# A nanobody against a VRR-NUC domain-containing protein

The target is a VRR-NUC domain-containing protein from metagenomes.

Target sequence: MKRVTEETMLKGQVKDYLNIMGVFNYPVLQGMGAYKGIPDRIMHFKGQVHYLEIKKPKGELSPHQITFQEQCKEDKINYHVIRTIEDLQIIIEEQYNE

Starting nanobody, numbered sequentially along the chain: QVQLVESGGGLVQAGASLRLSCAASGSVLSSVNPIFGWYRQAPGKQRELVAAIIGRRGDTNYADSVKGRFTISRDRAKNMVYLQMNSLKPEDTAVYYCNFSGREGGRAEISWGQGTQVTVSS

The two are predicted to dock like this:
Amino acid sequence: MKRVTEETMLKGQVKDYLNIMGVFNYPVLQGMGAYKGIPDRIMHFKGQVHYLEIKKPKGELSPHQITFQEQCKEDKINYHVIRTIEDLQIIIEEQYNE
Amino acid sequence: QVQLVESGGGLVQAGASLRLSCAASGSVLSSVNPIFGWYRQAPGKQRELVAAIIGRRGDTNYADSVKGRFTISRDRAKNMVYLQMNSLKPEDTAVYYCNFSGREGGRAEISWGQGTQVTVSS
């Protein structure tokens, strides 16, 4: 049986949660052609695009991911680091309750 | 603060039904758009959302794996949330958790129950 990392399991949990909650979302495959540091998943929620960077609890952003995050901040683009499903629940709850 | 207590789990044969209950304490339904969910976690897997009841209107959503078999509902007067599980399969075996996500007095609050074991034998 193939070993599954905490990060890989969280990616699946995030996908399933968003699909069940009816939130349009899609993965970004890393590799040739992808912008370095681009987050793992994108969701459309309450009229805005959100980048979701999925990390294990103690995982650090890479230098490329930090640069991408800083560009998002400068451009006022929604960027979230998700380390637990509760992190995602908070984002979804805030948008529902304005 | 919101506290959640699950009950109703047990050992059943495939094809059977169970009804899980989640007793919520505090003014959980005073939140503008409370979200209650039933999650499950099988050994070696991450906790997964299987059913949600959302907001004051009580719209429901389900994982594909349980659609048509599971029904989430609530009794607002008793602060109870239920999961009716019909046509149970061995793959439904897991610890089932009740979850609340909402606001109490303007603060975000997320609460989990202790879990209740459901075991479905072939």
């Amino acid at each position: 049986m193939k070993r599954v990392t905490e990060e890989t399991m969280l990616k699946g949990q995030v996908k399933d949660y968003l699909n069940i909650m009816g939130v349009f979302n899609y993965p970004v495959l890393q590799g040739m052609g992808a912008y370095k540091g681009i987050p793992d998943r994108i969701m459309h929620f309450k009229g805005q695009v959100h980048y979701l960077e999925i990390k294990k609890p103690k995982g650090e952003l890479s230098p490329h991911q930090i640069t991408f995050q800083e560009q998002c901040k400068e451009d006022k683009i929604n960027y979230h680091v998700i380390r637990t499903i509760e992190d995602l629940q908070i984002i979804i709850e805030e948008q529902y309750n304005e | 603060q919101v506290q959640l207590v699950e009950s109703g789990g047990g050992l059943v044969q495939a094809g059977a039904s169970l009804r899980l209950s989640c007793a919520a304490s505090g003014s959980v339904l005073s939140s503008v758009n409370p979200i209650f969910g039933w999650y499950r976690q099988a050994p070696g897997k991450q906790r997964e959302l299987v059913a949600a009841i959302i907001g004051r209107r009580g719209d429901t959503n389900y994982a594909d794996s349980v659609k048509g078999r599971f029904t989430i509902s609530r009794d607002r007067a008793k602060n109870m949330v239920y999961l009716q599980m019909n046509s149970l399969k061995p793959e439904d075996t897991a610890v089932y958790y009740c979850n609340f996500s909402g606001r109490e007095g303007g603060r975000a609050e997320i609460s989990w129950g202790q879990g209740t074991q459901v075991t479905v034998s072939s």

All structures and binding effects here are computed rather than measured, and they may be mistaken.

## CDR3 and neighbouring positions along the target's C-terminal helix

The first variant, G102A, adds a methyl group to a CDR3 glycine that only grazes target E93. Predicted binding is essentially unchanged, so the starting design remains the reference. The backbone of A102 hydrogen bonds to E93 and a few contacts form nearby, but binder R103 loses its salt bridge to E93. These changes may cancel out.

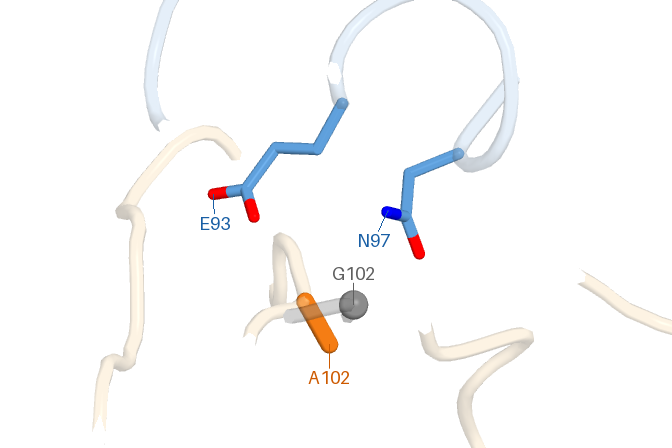
G102A near target E93 and N97, with the old side chain gray, the new one orange and target residues blue. These views use one predicted model apiece and draw its polar contacts as dashes; some don't hold up in repeat predictions, and the text doesn't count them.

S101R + G102Q lengthens two adjacent CDR3 residues. S101 lies just within reach of target Q89 and E93, and G102 of E93. The result is a large predicted loss, with no reliable placement of the nanobody. Arginine might seem a natural partner for E93, but the loop may lack room for these longer side chains.

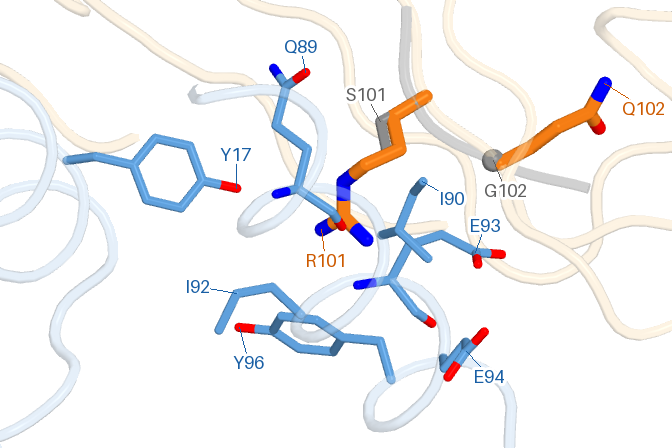
S101R + G102Q laid onto the reference pose, near target Q89, E93 and Y96.

In I54M + I110N, CDR2 gives up an isoleucine that rests against target M21 and Y96, and CDR3 one that rests against E86, Q89 and I90. This variant underperforms in silico, and its binding geometry is uncertain. Polar asparagine may be a poor cover for I90, although either substitution could be responsible.

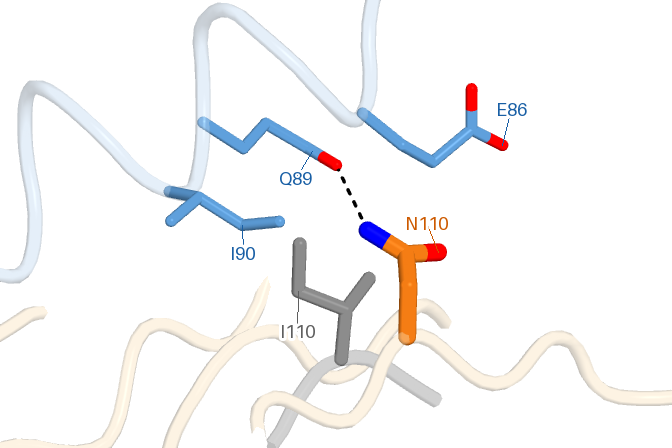
The I110N substitution beside target E86, Q89 and I90.

N99Q extends by one carbon a CDR3 side chain that hydrogen bonds to target Q89. The substitution is predicted to diminish binding, and no dependable pose emerges. Because the amide is kept, its reach probably matters: hydrogen bonds tolerate little error in distance and angle.

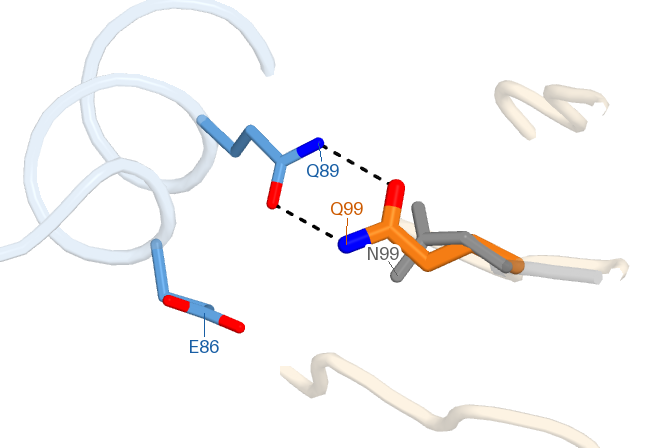
N99Q with target E86 and Q89.

N33S + G102N shortens a CDR1 residue that hydrogen bonds to the backbone of target Y96, and enlarges the glycine beside E93. It is expected to be a weaker binder, with its position on the target unresolved. Serine may fall short of Y96, but the asparagine's effect cannot be separated out.

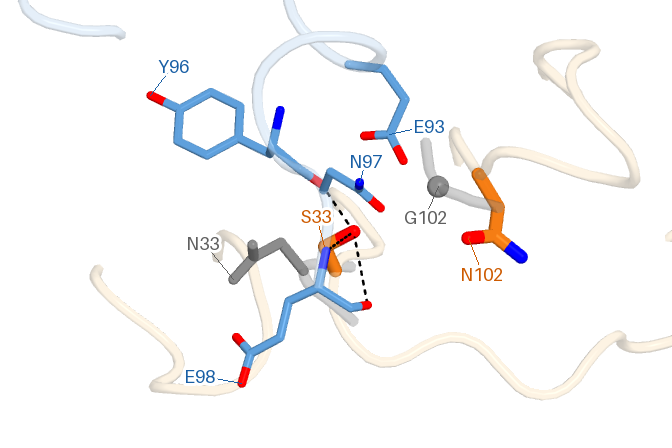
N33S + G102N near target E93, Y96 and N97.

I110M replaces the branched side chain lying against target E86, Q89 and I90 with a longer, flexible one. It underperforms badly in silico and yields no trustworthy complex. Both residues are hydrophobic, which suggests that this site also selects for shape.

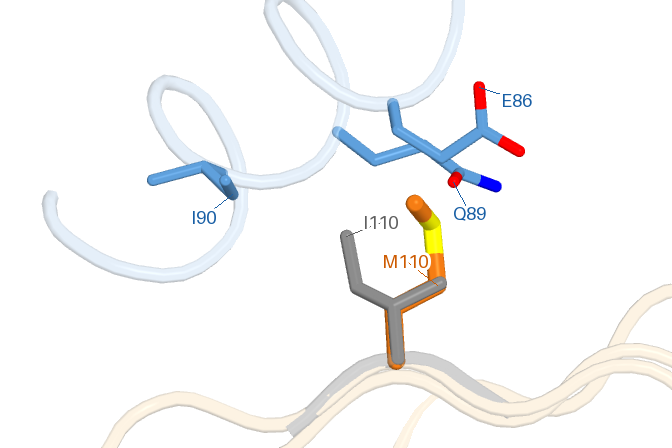
I110M superimposed on the reference pose, with target E86, Q89 and I90.

S101D puts a carboxylate in place of the serine that brushes target Q89 and E93. A large predicted loss follows, without a settled pose. Repulsion from E93 is a plausible cause, as is the cost of stripping water from a charged group.

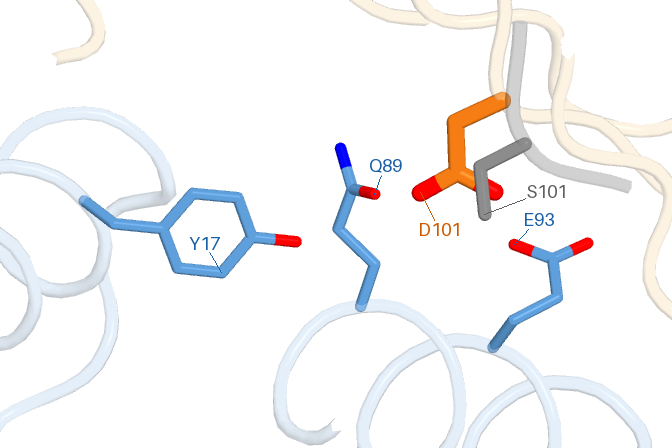
S101D among target Y17, Q89 and E93.

S101H + I110Y brings rings to both the serine near target Q89 and E93 and the isoleucine against E86, Q89 and I90. The pair is predicted to diminish binding sharply, and the nanobody cannot be placed with confidence. One or both rings may be too bulky to sit against the helix.

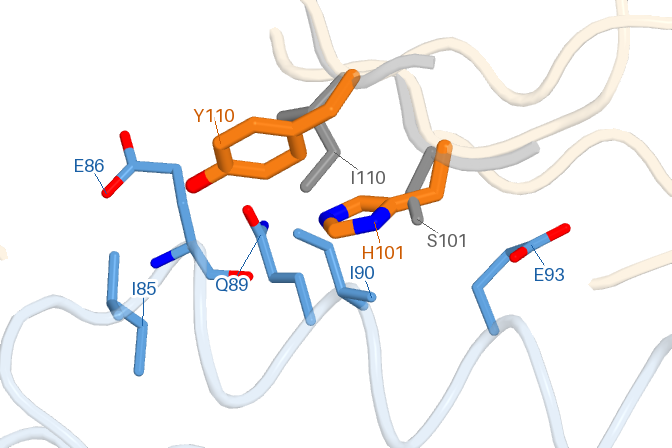
S101H + I110Y overlaid on the reference pose, along target E86, Q89, I90 and E93.

S101R + A108G again replaces the serine near target Q89 and E93, and trims a CDR3 alanine that scarcely meets E93. This is expected to be a much weaker binder, also lacking a clear pose. Arginine at 101 is common to two heavy losses and is the likelier cause, though it is never tested alone.

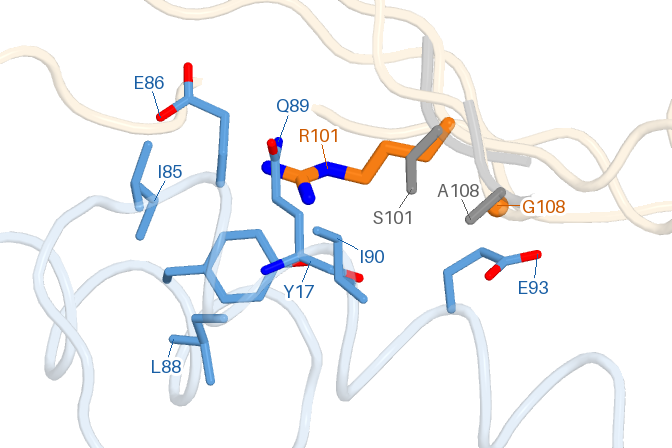
S101R + A108G laid onto the reference pose, near target Q89, I90 and E93.

## CDR2 and the patch around target M21

A52V enlarges a CDR2 alanine that makes only glancing contact with target M21. The variant outperforms in silico and becomes the reference. V52 now nestles against M21, probably filling a small hydrophobic gap. Framework E48 also no longer sits close to target D16, which may relieve some repulsion.

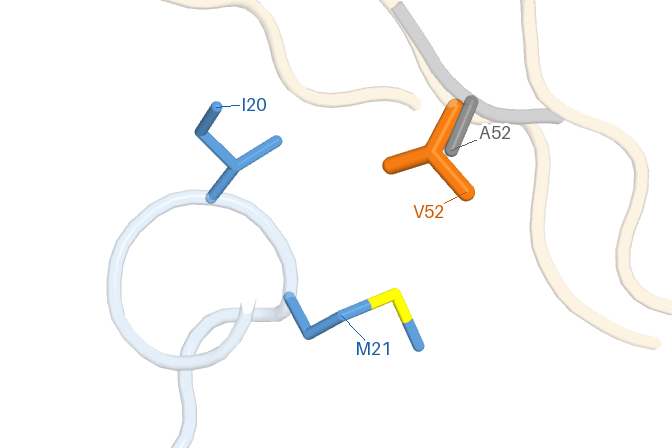
A52V beside target I20 and M21.

On this background, I54H exchanges the isoleucine touching target M21 and Y96 for a polar ring. The outcome is a predicted loss. H54 keeps the contact with Y96 but not with M21, and binder I35 also loses M21. The methionine appears to need a more hydrophobic partner.

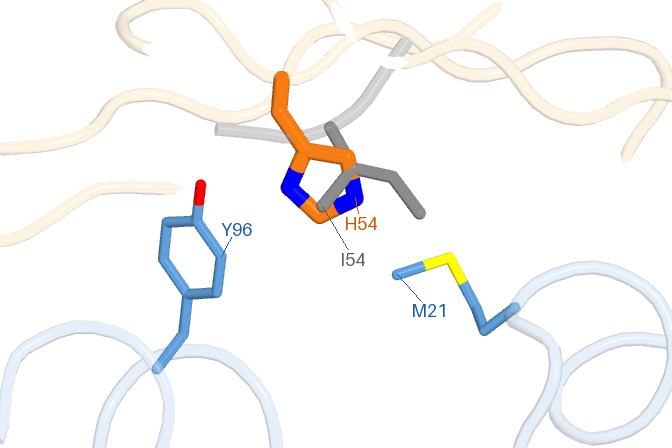
I54H with target M21 and Y96.

## Positions 110, 101 and 54 on the helical face

I110M is now combined with V52, again replacing the isoleucine against target E86, Q89 and I90. It is predicted to diminish binding greatly. M110 reaches E86 and Q89 but misses I90. Binder G102 gains a backbone hydrogen bond to E93, whereas R103 loses its salt bridge, I35 leaves target M21, and N61 loses a hydrogen bond to the backbone of target I20. A poor fit at 110 seems to disturb even distant contacts.

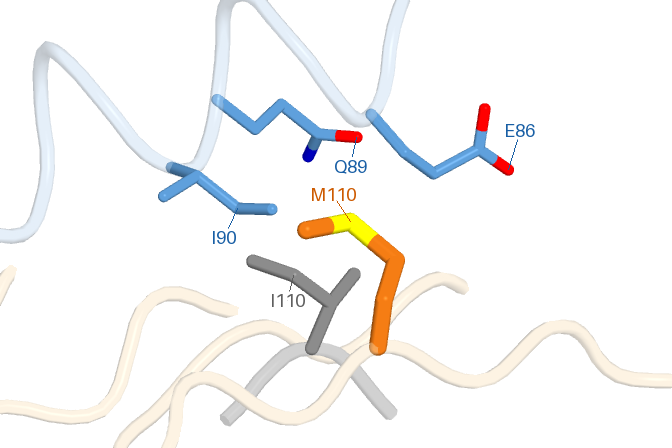
I110M in the V52 background, with target E86, Q89 and I90.

S101V swaps the serine at the edge of target Q89 and E93 for a small, branched hydrophobe. This brings a predicted gain, and the variant becomes the reference. V101 fits against both residues, although binder N33 loses its packing with target Y96, and binder I110 with Q89. Glutamine and glutamate have nonpolar stems, and valine probably covers them without the charge or bulk of the earlier replacements.

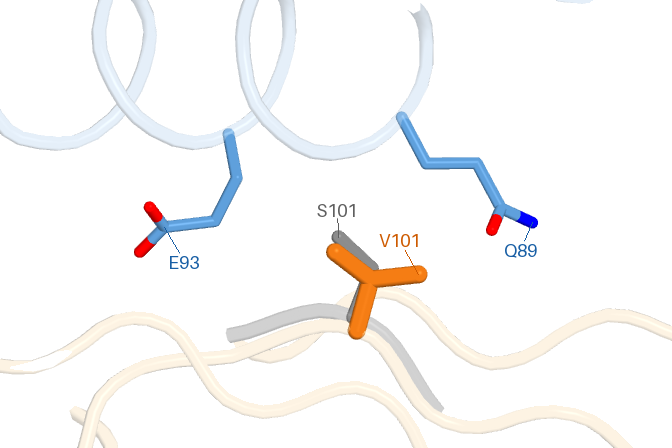
S101V next to target Q89 and E93.

I54W + I110V enlarges the residue touching target M21 and Y96 and shortens the one now touching E86 and I90. The variant is expected to be a stronger binder, and both substitutions enter the reference. W54 keeps M21 and Y96 and extends to target F45, while V110 contacts E86, Q89 and I90. Binder N33 regains Y96, the backbone of binder R56 hydrogen bonds to Y96, and binder N61 meets M21. The broad indole plausibly covers more hydrophobic surface and valine retains isoleucine's branching, but neither substitution is tested alone.

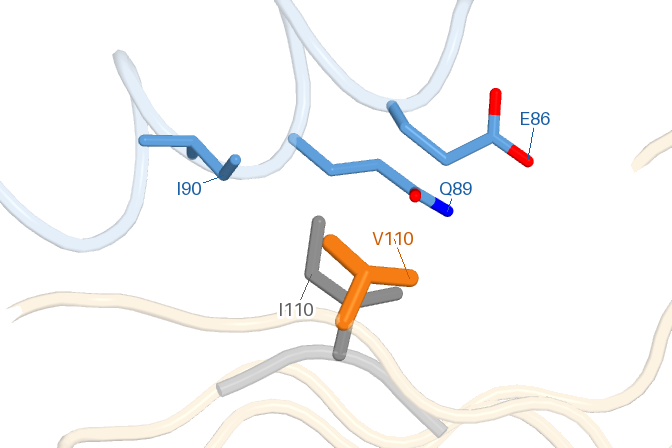
The I110V substitution beside target E86, Q89 and I90.

## CDR2 against target M21, F45 and Y96

V52H places an imidazole where valine sits against target M21. The predicted loss is large, and no convincing pose is found. A space that accepts alanine and favors valine is probably too tight, or too nonpolar, for histidine.

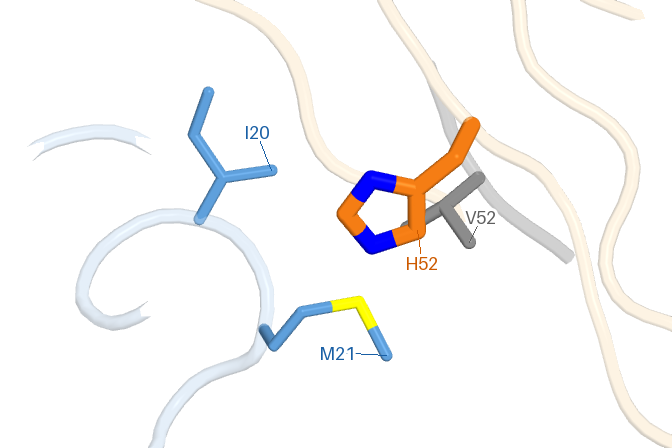
V52H near target I20 and M21.

W54F + G55Q shrinks the ring spanning target M21, F45 and Y96, and adds a side chain to a glycine that skims Y96. It underperforms by a wide margin in silico. F54 retains M21 and Y96 but not F45, and Q55 finds no consistent partner. Binder R56 loses its hydrogen bond to Y96, and binder N61 loses both its bond to the I20 backbone and its contact with M21. The smaller ring may be responsible, or the loop may need glycine's flexibility.

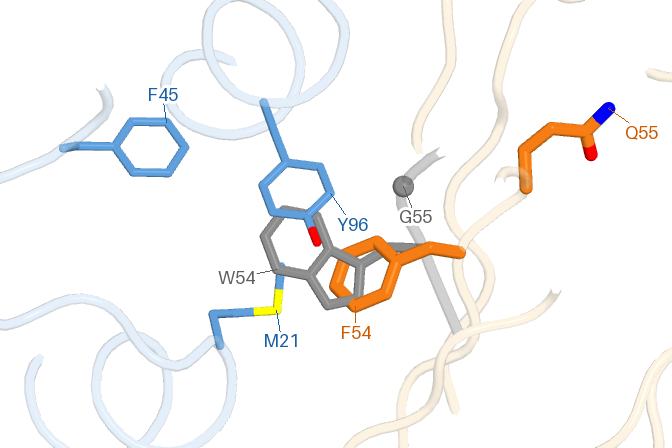
W54F + G55Q with target M21, F45 and Y96.

W54L + G102K replaces the same tryptophan, lying against target M21, F45 and Y96, along with the CDR3 glycine grazing E93. It is expected to be a far weaker binder. L54 misses F45, K102 hardly engages E93, and the same R56 and N61 contacts vanish, although binder N33 picks up target N97. This repeated pattern suggests that tryptophan supports the surrounding CDR2 contacts, though both variants that remove it carry a second substitution.

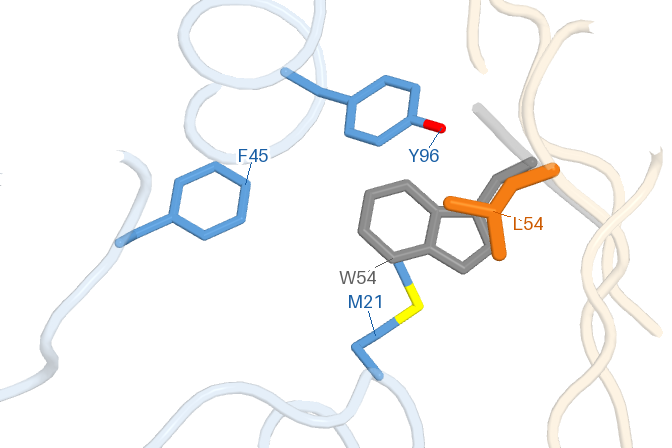
The W54L substitution with target M21, F45 and Y96.

## The interface as a whole

The best design carries A52V + I54W + S101V + I110V. It far outperforms the starting nanobody in silico, and its interface is predicted with confidence.

Its sequence is: QVQLVESGGGLVQAGASLRLSCAASGSVLSSVNPIFGWYRQAPGKQRELVAVIWGRRGDTNYADSVKGRFTISRDRAKNMVYLQMNSLKPEDTAVYYCNFVGREGGRAEVSWGQGTQVTVSS

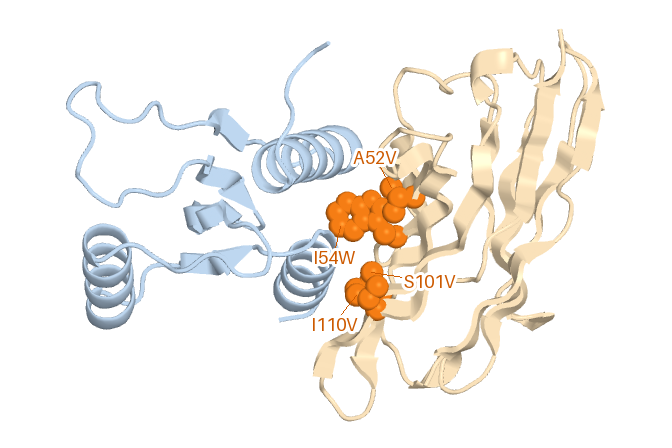
The final complex, with the target pale blue, the binder pale orange and side chains that differ from the start as orange spheres.

The predictions favor closely fitted hydrophobic side chains on this largely helical surface. In CDR2, that means valine at 52 against target M21 and, on less direct evidence, tryptophan at 54 across M21, F45 and Y96. In CDR3, it means compact, branched residues: valine at 101 against target Q89 and E93, and valine or isoleucine at 110 against E86, Q89 and I90.

Polar contacts surround this packing. Binder N99 and Y39 hydrogen bond to target Q89, and asparagine is preferred to glutamine at 99. Binder N33 meets target Y96 and N97, while binder R103 and R47 form salt bridges with target E93 and E86, respectively. Framework Q46, L49 and A63 extend the interface over target M9, Q13, Y17 and I20. Of these supporting positions, only 33 and 99 are varied.

The predictions disfavor histidine at 52 or 54, methionine at 110, and charged or bulky residues at 101. Position 102 tolerates alanine, while larger residues there appear only in paired substitutions that lose ground. Although the target's C-terminal helix is rich in glutamate, no variant with added positive charge improves predicted binding, so matching its shape appears to be the better guide.